User: The target is the bacterial phosphorelay protein LuxU: MDLLNKNKIDTLASEIGQENVPVLLGIFLSELASYEETLRGQEHGDSEYLKEVSHALKSSAASFGADKLCAKAIEIDSMVKLGLDMDVVAEHDDLQRLLKETRERYERLQPSSEA

The starting nanobody is: QVQLQESGGGLVQPGSSLRLSCAASGFTFSRYEMHWVRQAPGKGPEWVSIISSGGSTTNYATSVKGRFSISRDNPSKTLYLQMNSLRPEDSAVYYCARRPFGDILRIFRGEGFDYRGQGTQVTVSS

The two are predicted to dock like this:
């Protein structure tokens, strides 16, 4: 399962035009940064924000081919919906780590990051 | 309970500057990324800019990049859009918006936001 699925990025580029990909990438990166910043600032155990972020990430991550992040978001969203026992602290930390990894991988796609 | 109220619009000449403000209440402002979206008469909404919850990351639509600057002040729960070198094609109602629904394509089209204010009119004409 990929951190970045190039085939899905290529599909996105074909749908919107290659010239628009940097704009969408910027939106995606800003969303990831926001989730990262908010999760870092919270006491672990805030399951309401974890639910909101996981639900929101499913579609954004799927569209951009962030398959690992998408799978994690689906897993958390499913556990919440089914009322399953979840180690909220561990899931919070895992999601936070994966958000960072995904953001760093996608930042390498930005033209201005070629330094 | 979520409320967003935009202000700062007006009628200006091309090349002018304006600063828009958005007052937020009814939610923990510092936890959410915020957006500006605009809609000109007879057109669909257009996404303009995003700022992360802590303010460290910003991005812009190609049409405004280099001219507009988004910022936020979390203690005062206020979002800003500094608009410089205004052009007639910037004329629109401007909305601040919180957390979009749906995928990245909907955001790009200015759609799927769960909350936005009533808007503030910006008119740029000679």
């Amino acid at each position: 399962m990929d951190l970045l699925n190039k085939n899905k990025i290529d599909t996105l580029a074909s749908e919107i035009g290659q010239e628009n990909v940097p704009v969408l990438l910027g939106i995606f990166l800003s969303e990831l940064a926001s989730y990262e910043e908010t999760l870092r600032g919270q006491e672990h155990g805030d399951s309401e924000y974890l639910k909101e972020v996981s639900h929101a990430l499913k579609s954004s991550a799927a569209s951009f081919g962030a398959d690992k992040l998408c799978a994690k978001a689906i897993e958390i969203d499913s556990m919440v919906k089914l009322g399953l026992d979840m180690d909220v602290v561990a899931e919070h930390d895992d999601l936070q780590r994966l958000l960072k990894e995904t953001r760093e991988r996608y930042e390498r796609l930005q033209p201005s990051s070629e330094a | 309970q979520v409320q967003l109220q935009e202000s700062g619009g007006g009628l200006v000449q091309p090349g002018s500057s304006l600063r828009l403000s958005c007052a937020a209440s009814g939610f923990t402002f510092s936890r959410y990324e915020m957006h500006w979206v605009r809609q000109a008469p007879g057109k669909g909404p257009e996404w303009v800019s995003i700022i992360s919850s802590g303010g460290s990351t910003t991005n812009y639509a190609t049409s405004v990049k280099g001219r507009f600057s988004i910022s936020r002040d979390n203690p005062s729960k206020t979002l800003y859009l500094q608009m410089n070198s205004l052009r007639p094609e910037d004329s629109a109602v401007y909305y601040c918006a919180r957390r979009p629904f749906g995928d990245i394509l909907r955001i790009f089209r200015g759609e799927g936001f769960d909350y936005r204010g009533q808007g503030t009119q910006v008119t740029v004409s000679s």

Where do they meet?

Model: On LuxU's helices. With each chain numbered sequentially, the binder's CDR1 and CDR2 face a polar stretch including target S34, E37, T38 and E52, while CDR3 covers hydrophobic target L24, I27, F28 and F64. All structures and binding changes here are a model's predictions, not measurements.

User: What do binder swaps N59→K, L105→K, I107→L and F108→M do in the first trial?

Model: They bring a large predicted loss. K105 gains a salt bridge to target E15, but position 59 gives up hydrogen bonds to target G26 and S30, and M108 misses target V23. The new charge pair apparently cannot compensate.

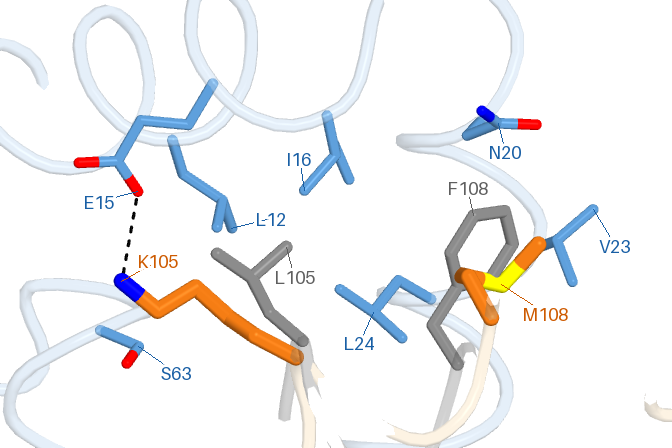
L105→K and F108→M near target L12, E15 and L24, with old side chains gray, new ones orange and target residues blue. The close-ups each come from a single predicted structure, whose polar contacts are dashed; the text goes by what most predictions agree on, which may be fewer bonds.

User: And I50→N, S52→Y, T58→H and I104→K?

Model: Predicted affinity falls sharply, and no reliable pose emerges. Binder I104 sits among target L24, I27, F28 and F64, where a charge is plausibly costly, though any of the swaps could contribute.

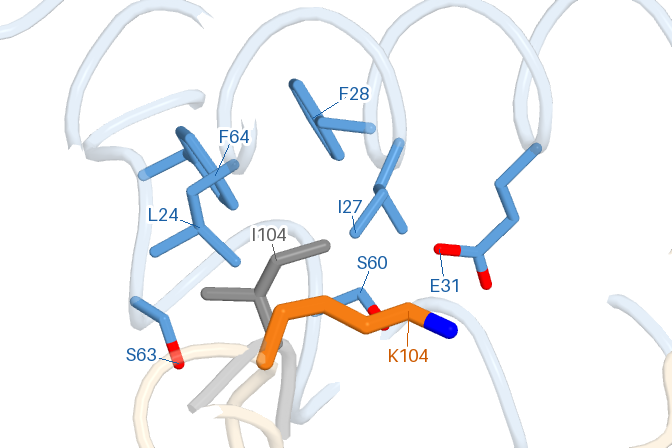
I104→K beside target L24, I27, F28 and F64.

User: What about R31→H, E33→N, T57→I and I104→F?

Model: This trial is predicted to impair binding. F104 keeps the hydrophobic contacts and adds target S60, but H31 lacks arginine's salt bridge to target D46 and backbone hydrogen bond to T38, which may matter more.

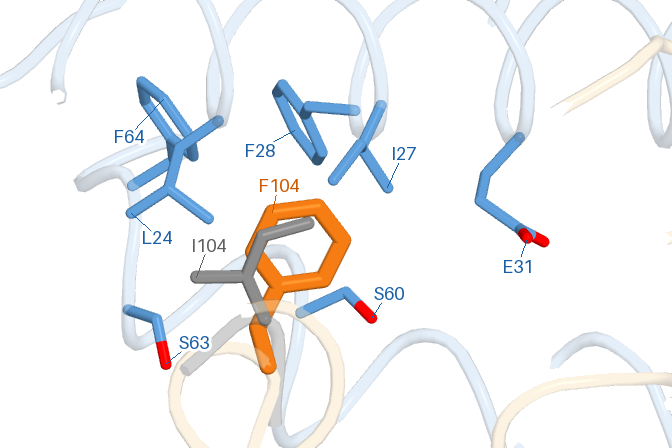
I104→F beside target F28, S60 and F64.

User: How do I50→Y, S52→R, S56→R and T58→Y fare?

Model: The predicted loss is large. The binder cannot be placed with confidence, so crowding is only a guess: large side chains replace both serines, which hydrogen-bond to target E37 in the incumbent.

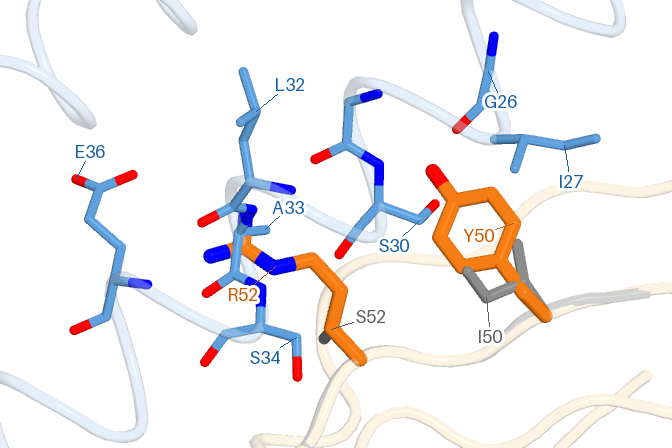
S52→R and I50→Y laid onto the earlier pose, near target I27, S30 and S34.

User: Next, R31→Y, E33→A, T57→F and R99→L?

Model: A predicted gain makes this the incumbent. Y31 trades the salt bridge with target D46 for packing against Y49 and a hydrogen bond to Q42. A33 removes a negative charge beside target E31, probably easing repulsion. F57 reaches target A33, and binder F101 settles against target S60, S63 and F64, although L99 forfeits a salt bridge to target E52.

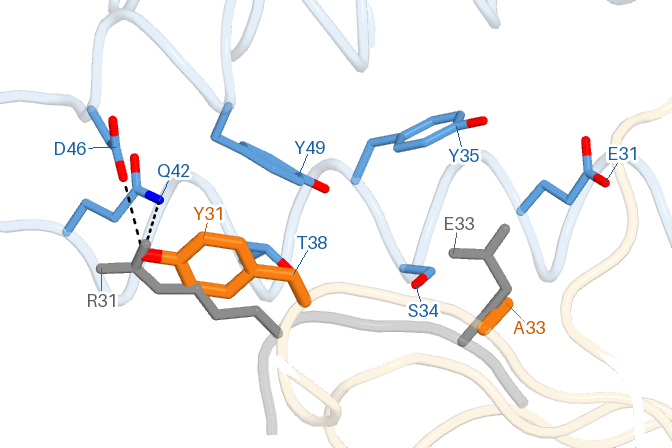
R31→Y and E33→A near target E31, S34, Q42 and Y49.

User: What follows from S30→Q, Y31→A and S52→Y?

Model: Predicted affinity drops steeply. Y52 finds hydrogen bonds to the target backbone but loses the one to E37, while A31 abandons target T38, Q42 and Y49. CDR1 seems to lose an anchor.

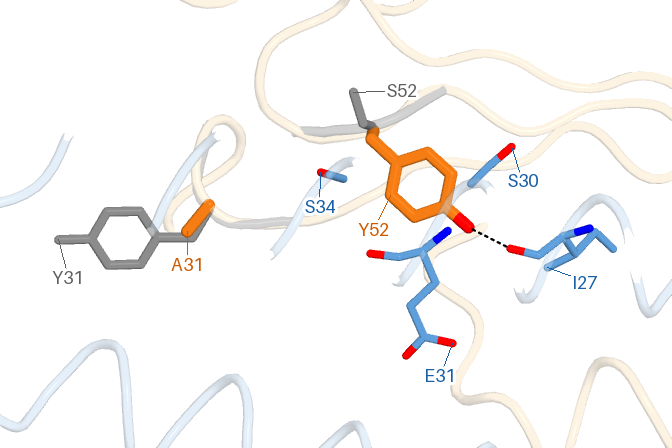
S52→Y and Y31→A with target I27, E31 and S34, the old binder laid onto the new pose.

User: And G54→F, L105→D and F108→V?

Model: They are predicted to impair binding greatly. D105 leaves target L24 to hydrogen-bond with S63, and V108 loses target N20, V23 and I27. Thinner hydrophobic cover is a likely cause.

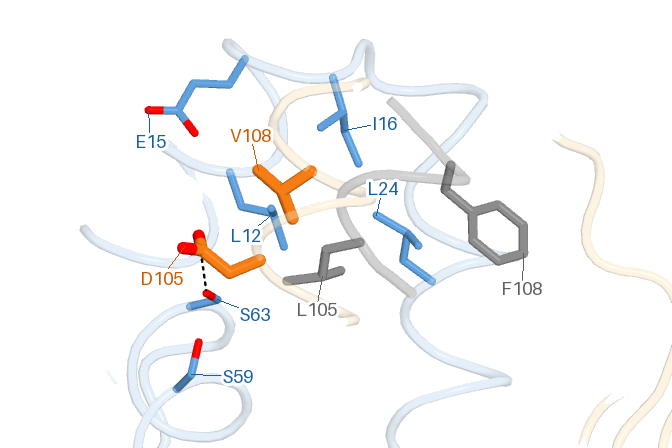
F108→V and L105→D near target I16, L24 and S63, the old binder laid onto the new pose.

User: What about A33→I, F57→I and D103→E?

Model: Predicted affinity rises, and all are carried forward. The larger I33 rests against target E31, S34 and Y35, plausibly filling space alanine leaves empty. I57 retains target S30 and A33, while position 103 has no lasting contact before or after.

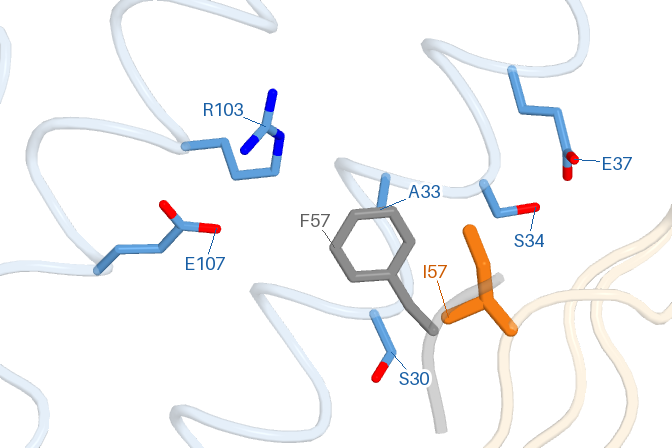
F57→I beside target S30, A33, S34 and E37.

User: How about S52→G, G54→K and P100→M?

Model: This trial is predicted to improve binding and becomes the incumbent. K54 lies along target E37 and T38, where its charge may suit the acidic surroundings. G52 only grazes target S34, and M100, like the proline, makes no consistent contact.

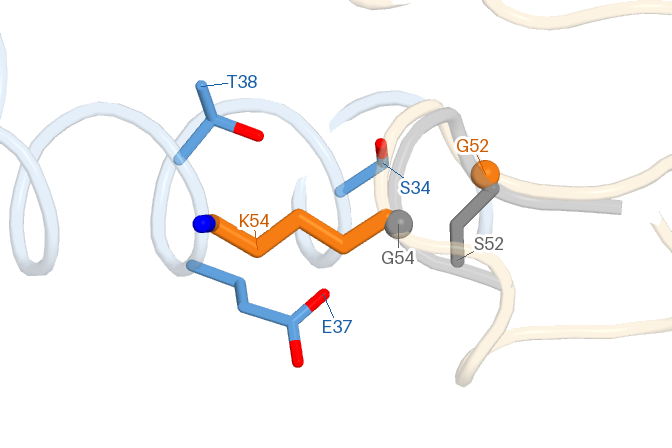
S52→G and G54→K near target S34, E37 and T38.

User: Then S53→R, K54→I, I57→M and R109→S?

Model: A large predicted loss. R53 loses serine's side-chain hydrogen bonds to target S34 and T38, M57 keeps only target A33, and S109 cannot form the salt bridge to target E15. Several supports weaken together, so none takes sole blame.

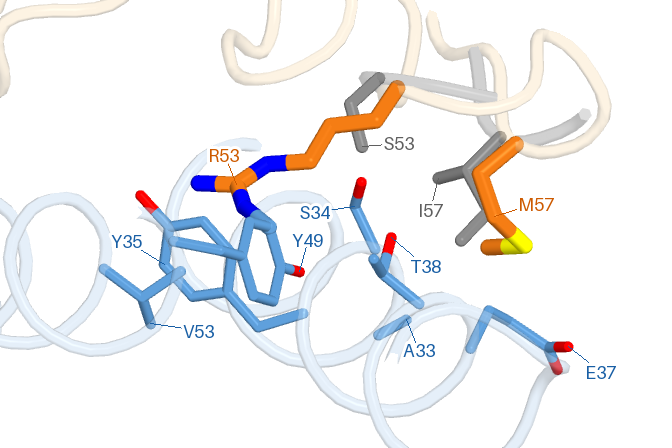
S53→R and I57→M near target A33, S34, T38 and Y49.

User: What do I33→A, S53→T and I57→V give?

Model: Predicted affinity falls. A33 lets go of target E31, S34 and Y35, T53 loses a hydrogen bond to target S34, and V57 stops short of target E37. Close fit seems important here.

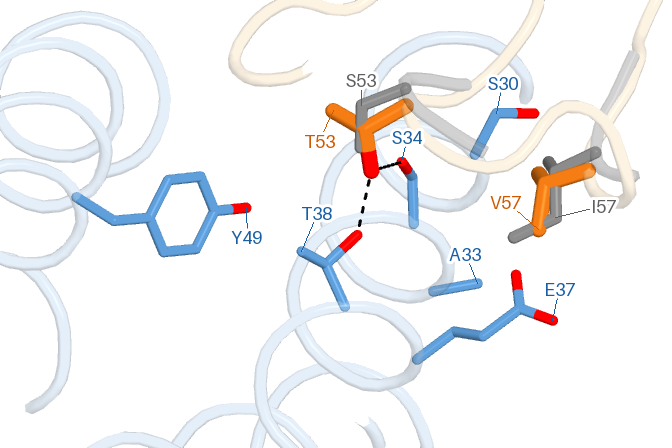
I57→V and S53→T near target S34, E37 and T38.

User: And S53→Q, F101→I and F108→W?

Model: These are predicted to impair binding. I101 and W108 still cover much of the hydrophobic patch, but Q53 exchanges hydrogen bonds with target S34 and T38 for one with Y49, possibly a poor trade.

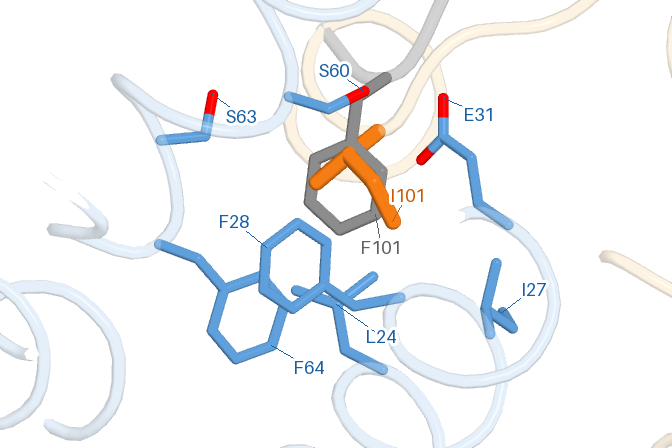
F101→I among target L24, I27, F28 and F64.

User: What happens with I57→Y, N59→Q and M100→F?

Model: Predicted affinity is about level, so the incumbent stays. Y57 adds a backbone hydrogen bond to target S30, and F100 reaches target H55 and A56. Lost links from binder S56 to target E37 and binder R109 to target E15 may offset that.

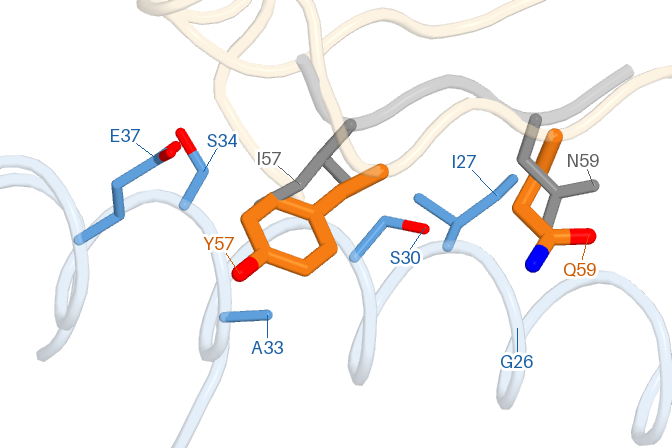
I57→Y and N59→Q near target G26, S30 and E37.

User: How do Y32→K, I50→F, S53→W and K54→H compare?

Model: They give a predicted loss, which the contacts do not readily explain. K32 forms a salt bridge with target E52, and W53 spreads across target Y35, T38 and Y49, though serine's side-chain hydrogen bonds disappear.

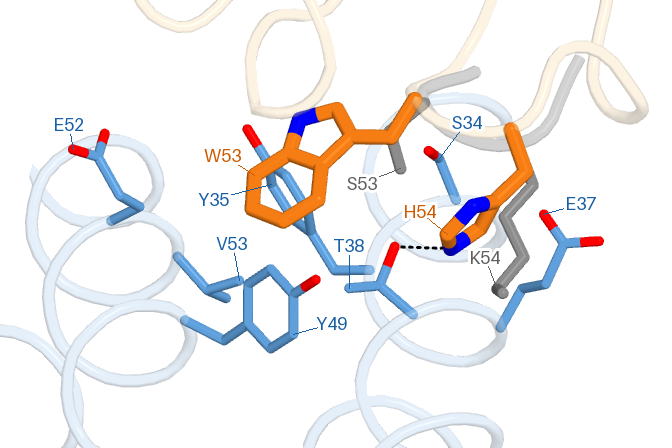
S53→W and K54→H near target Y35, E37, T38 and Y49.

User: What about Y31→R, I50→F and S56→R?

Model: Predicted binding is essentially unchanged, and the incumbent stands. R31 and R56 turn hydrogen bonds with target D46 and E37 into salt bridges, but R31 sheds packing against target E48 and E52. Exposed charge pairs often add little, because water competes for them.

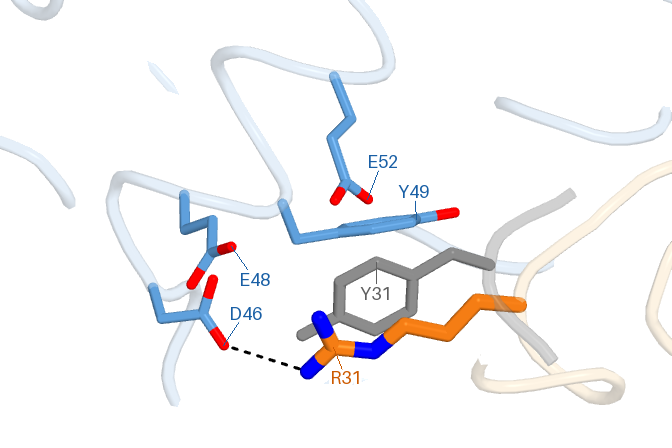
Y31→R near target D46, E48, Y49 and E52.

User: And Y31→K, I33→F and R109→Y?

Model: Predicted affinity falls a long way. F33 touches the same target residues as isoleucine, and Y109 still reaches target E15. K31, however, loses target D46, E48, Y49 and E52, making it the likeliest cause.

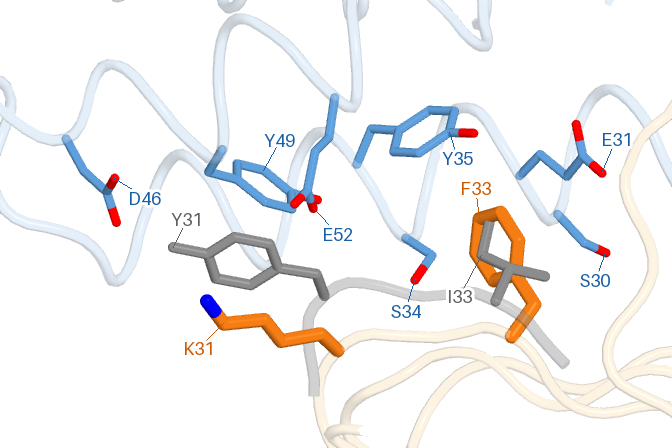
I33→F and Y31→K near target S34, Y35, D46 and Y49.

User: What of Y31→R, I33→A, K54→G and M100→K?

Model: The result is a large predicted loss. R31 holds target D46 and Y49, as in the earlier neutral trial, so suspicion falls more on A33 and G54, which strip packing from target E31, S34, Y35, E37 and T38.

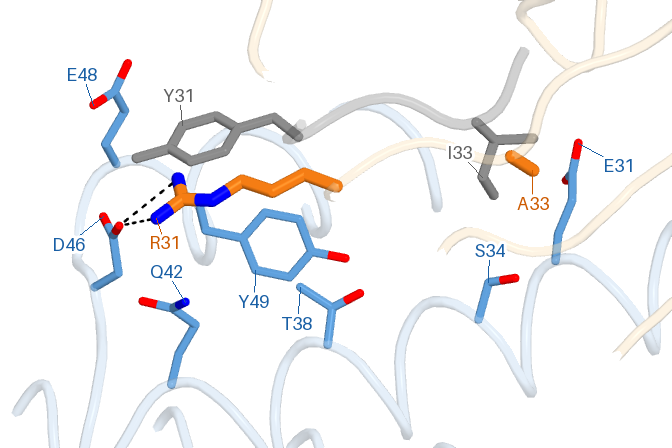
Y31→R and I33→A near target E31, S34, D46 and Y49.

User: Which design comes out best overall?

Model: The ninth trial's, a large predicted gain over the start with a confidently modelled interface. It carries R31→Y, E33→I, S52→G, G54→K, T57→I, R99→L, P100→M and D103→E.

Its sequence is: QVQLQESGGGLVQPGSSLRLSCAASGFTFSYYIMHWVRQAPGKGPEWVSIIGSKGSITNYATSVKGRFSISRDNPSKTLYLQMNSLRPEDSAVYYCARLMFGEILRIFRGEGFDYRGQGTQVTVSS

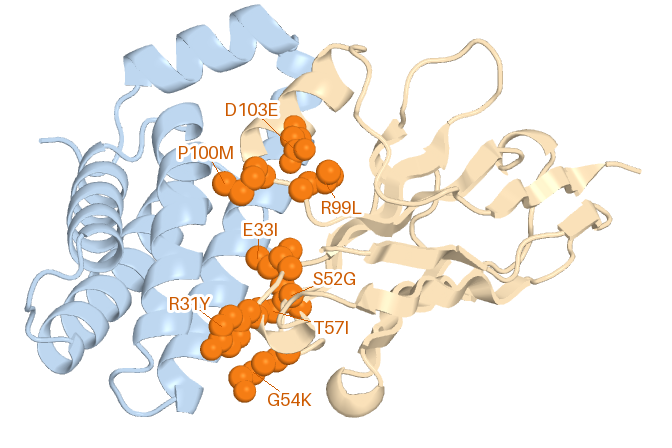
The final complex, target pale blue and binder pale orange, with side chains that differ from the start as orange spheres.

User: So what does LuxU want from a binder?

Model: The swaps come in groups, so individual roles are inferred. In CDR1, the predictions favor tyrosine at 31, or possibly arginine, against target D46 and Y49, and isoleucine at 33 against target E31, S34 and Y35. In CDR2, they favor a small residue at 52, serine at 53 to hydrogen-bond with target S34 and T38, lysine at 54 beside target E37, and isoleucine or perhaps tyrosine at 57 along the helix. In CDR3, hydrophobic F101, I104, L105 and F108 cover the patch around target L24, I27 and F64, while R109 pairs with target E15.

The predictions argue against bulk at binder position 52, replacing S53, shrinking I33, alanine or lysine at 31, and charges at 104 or 105.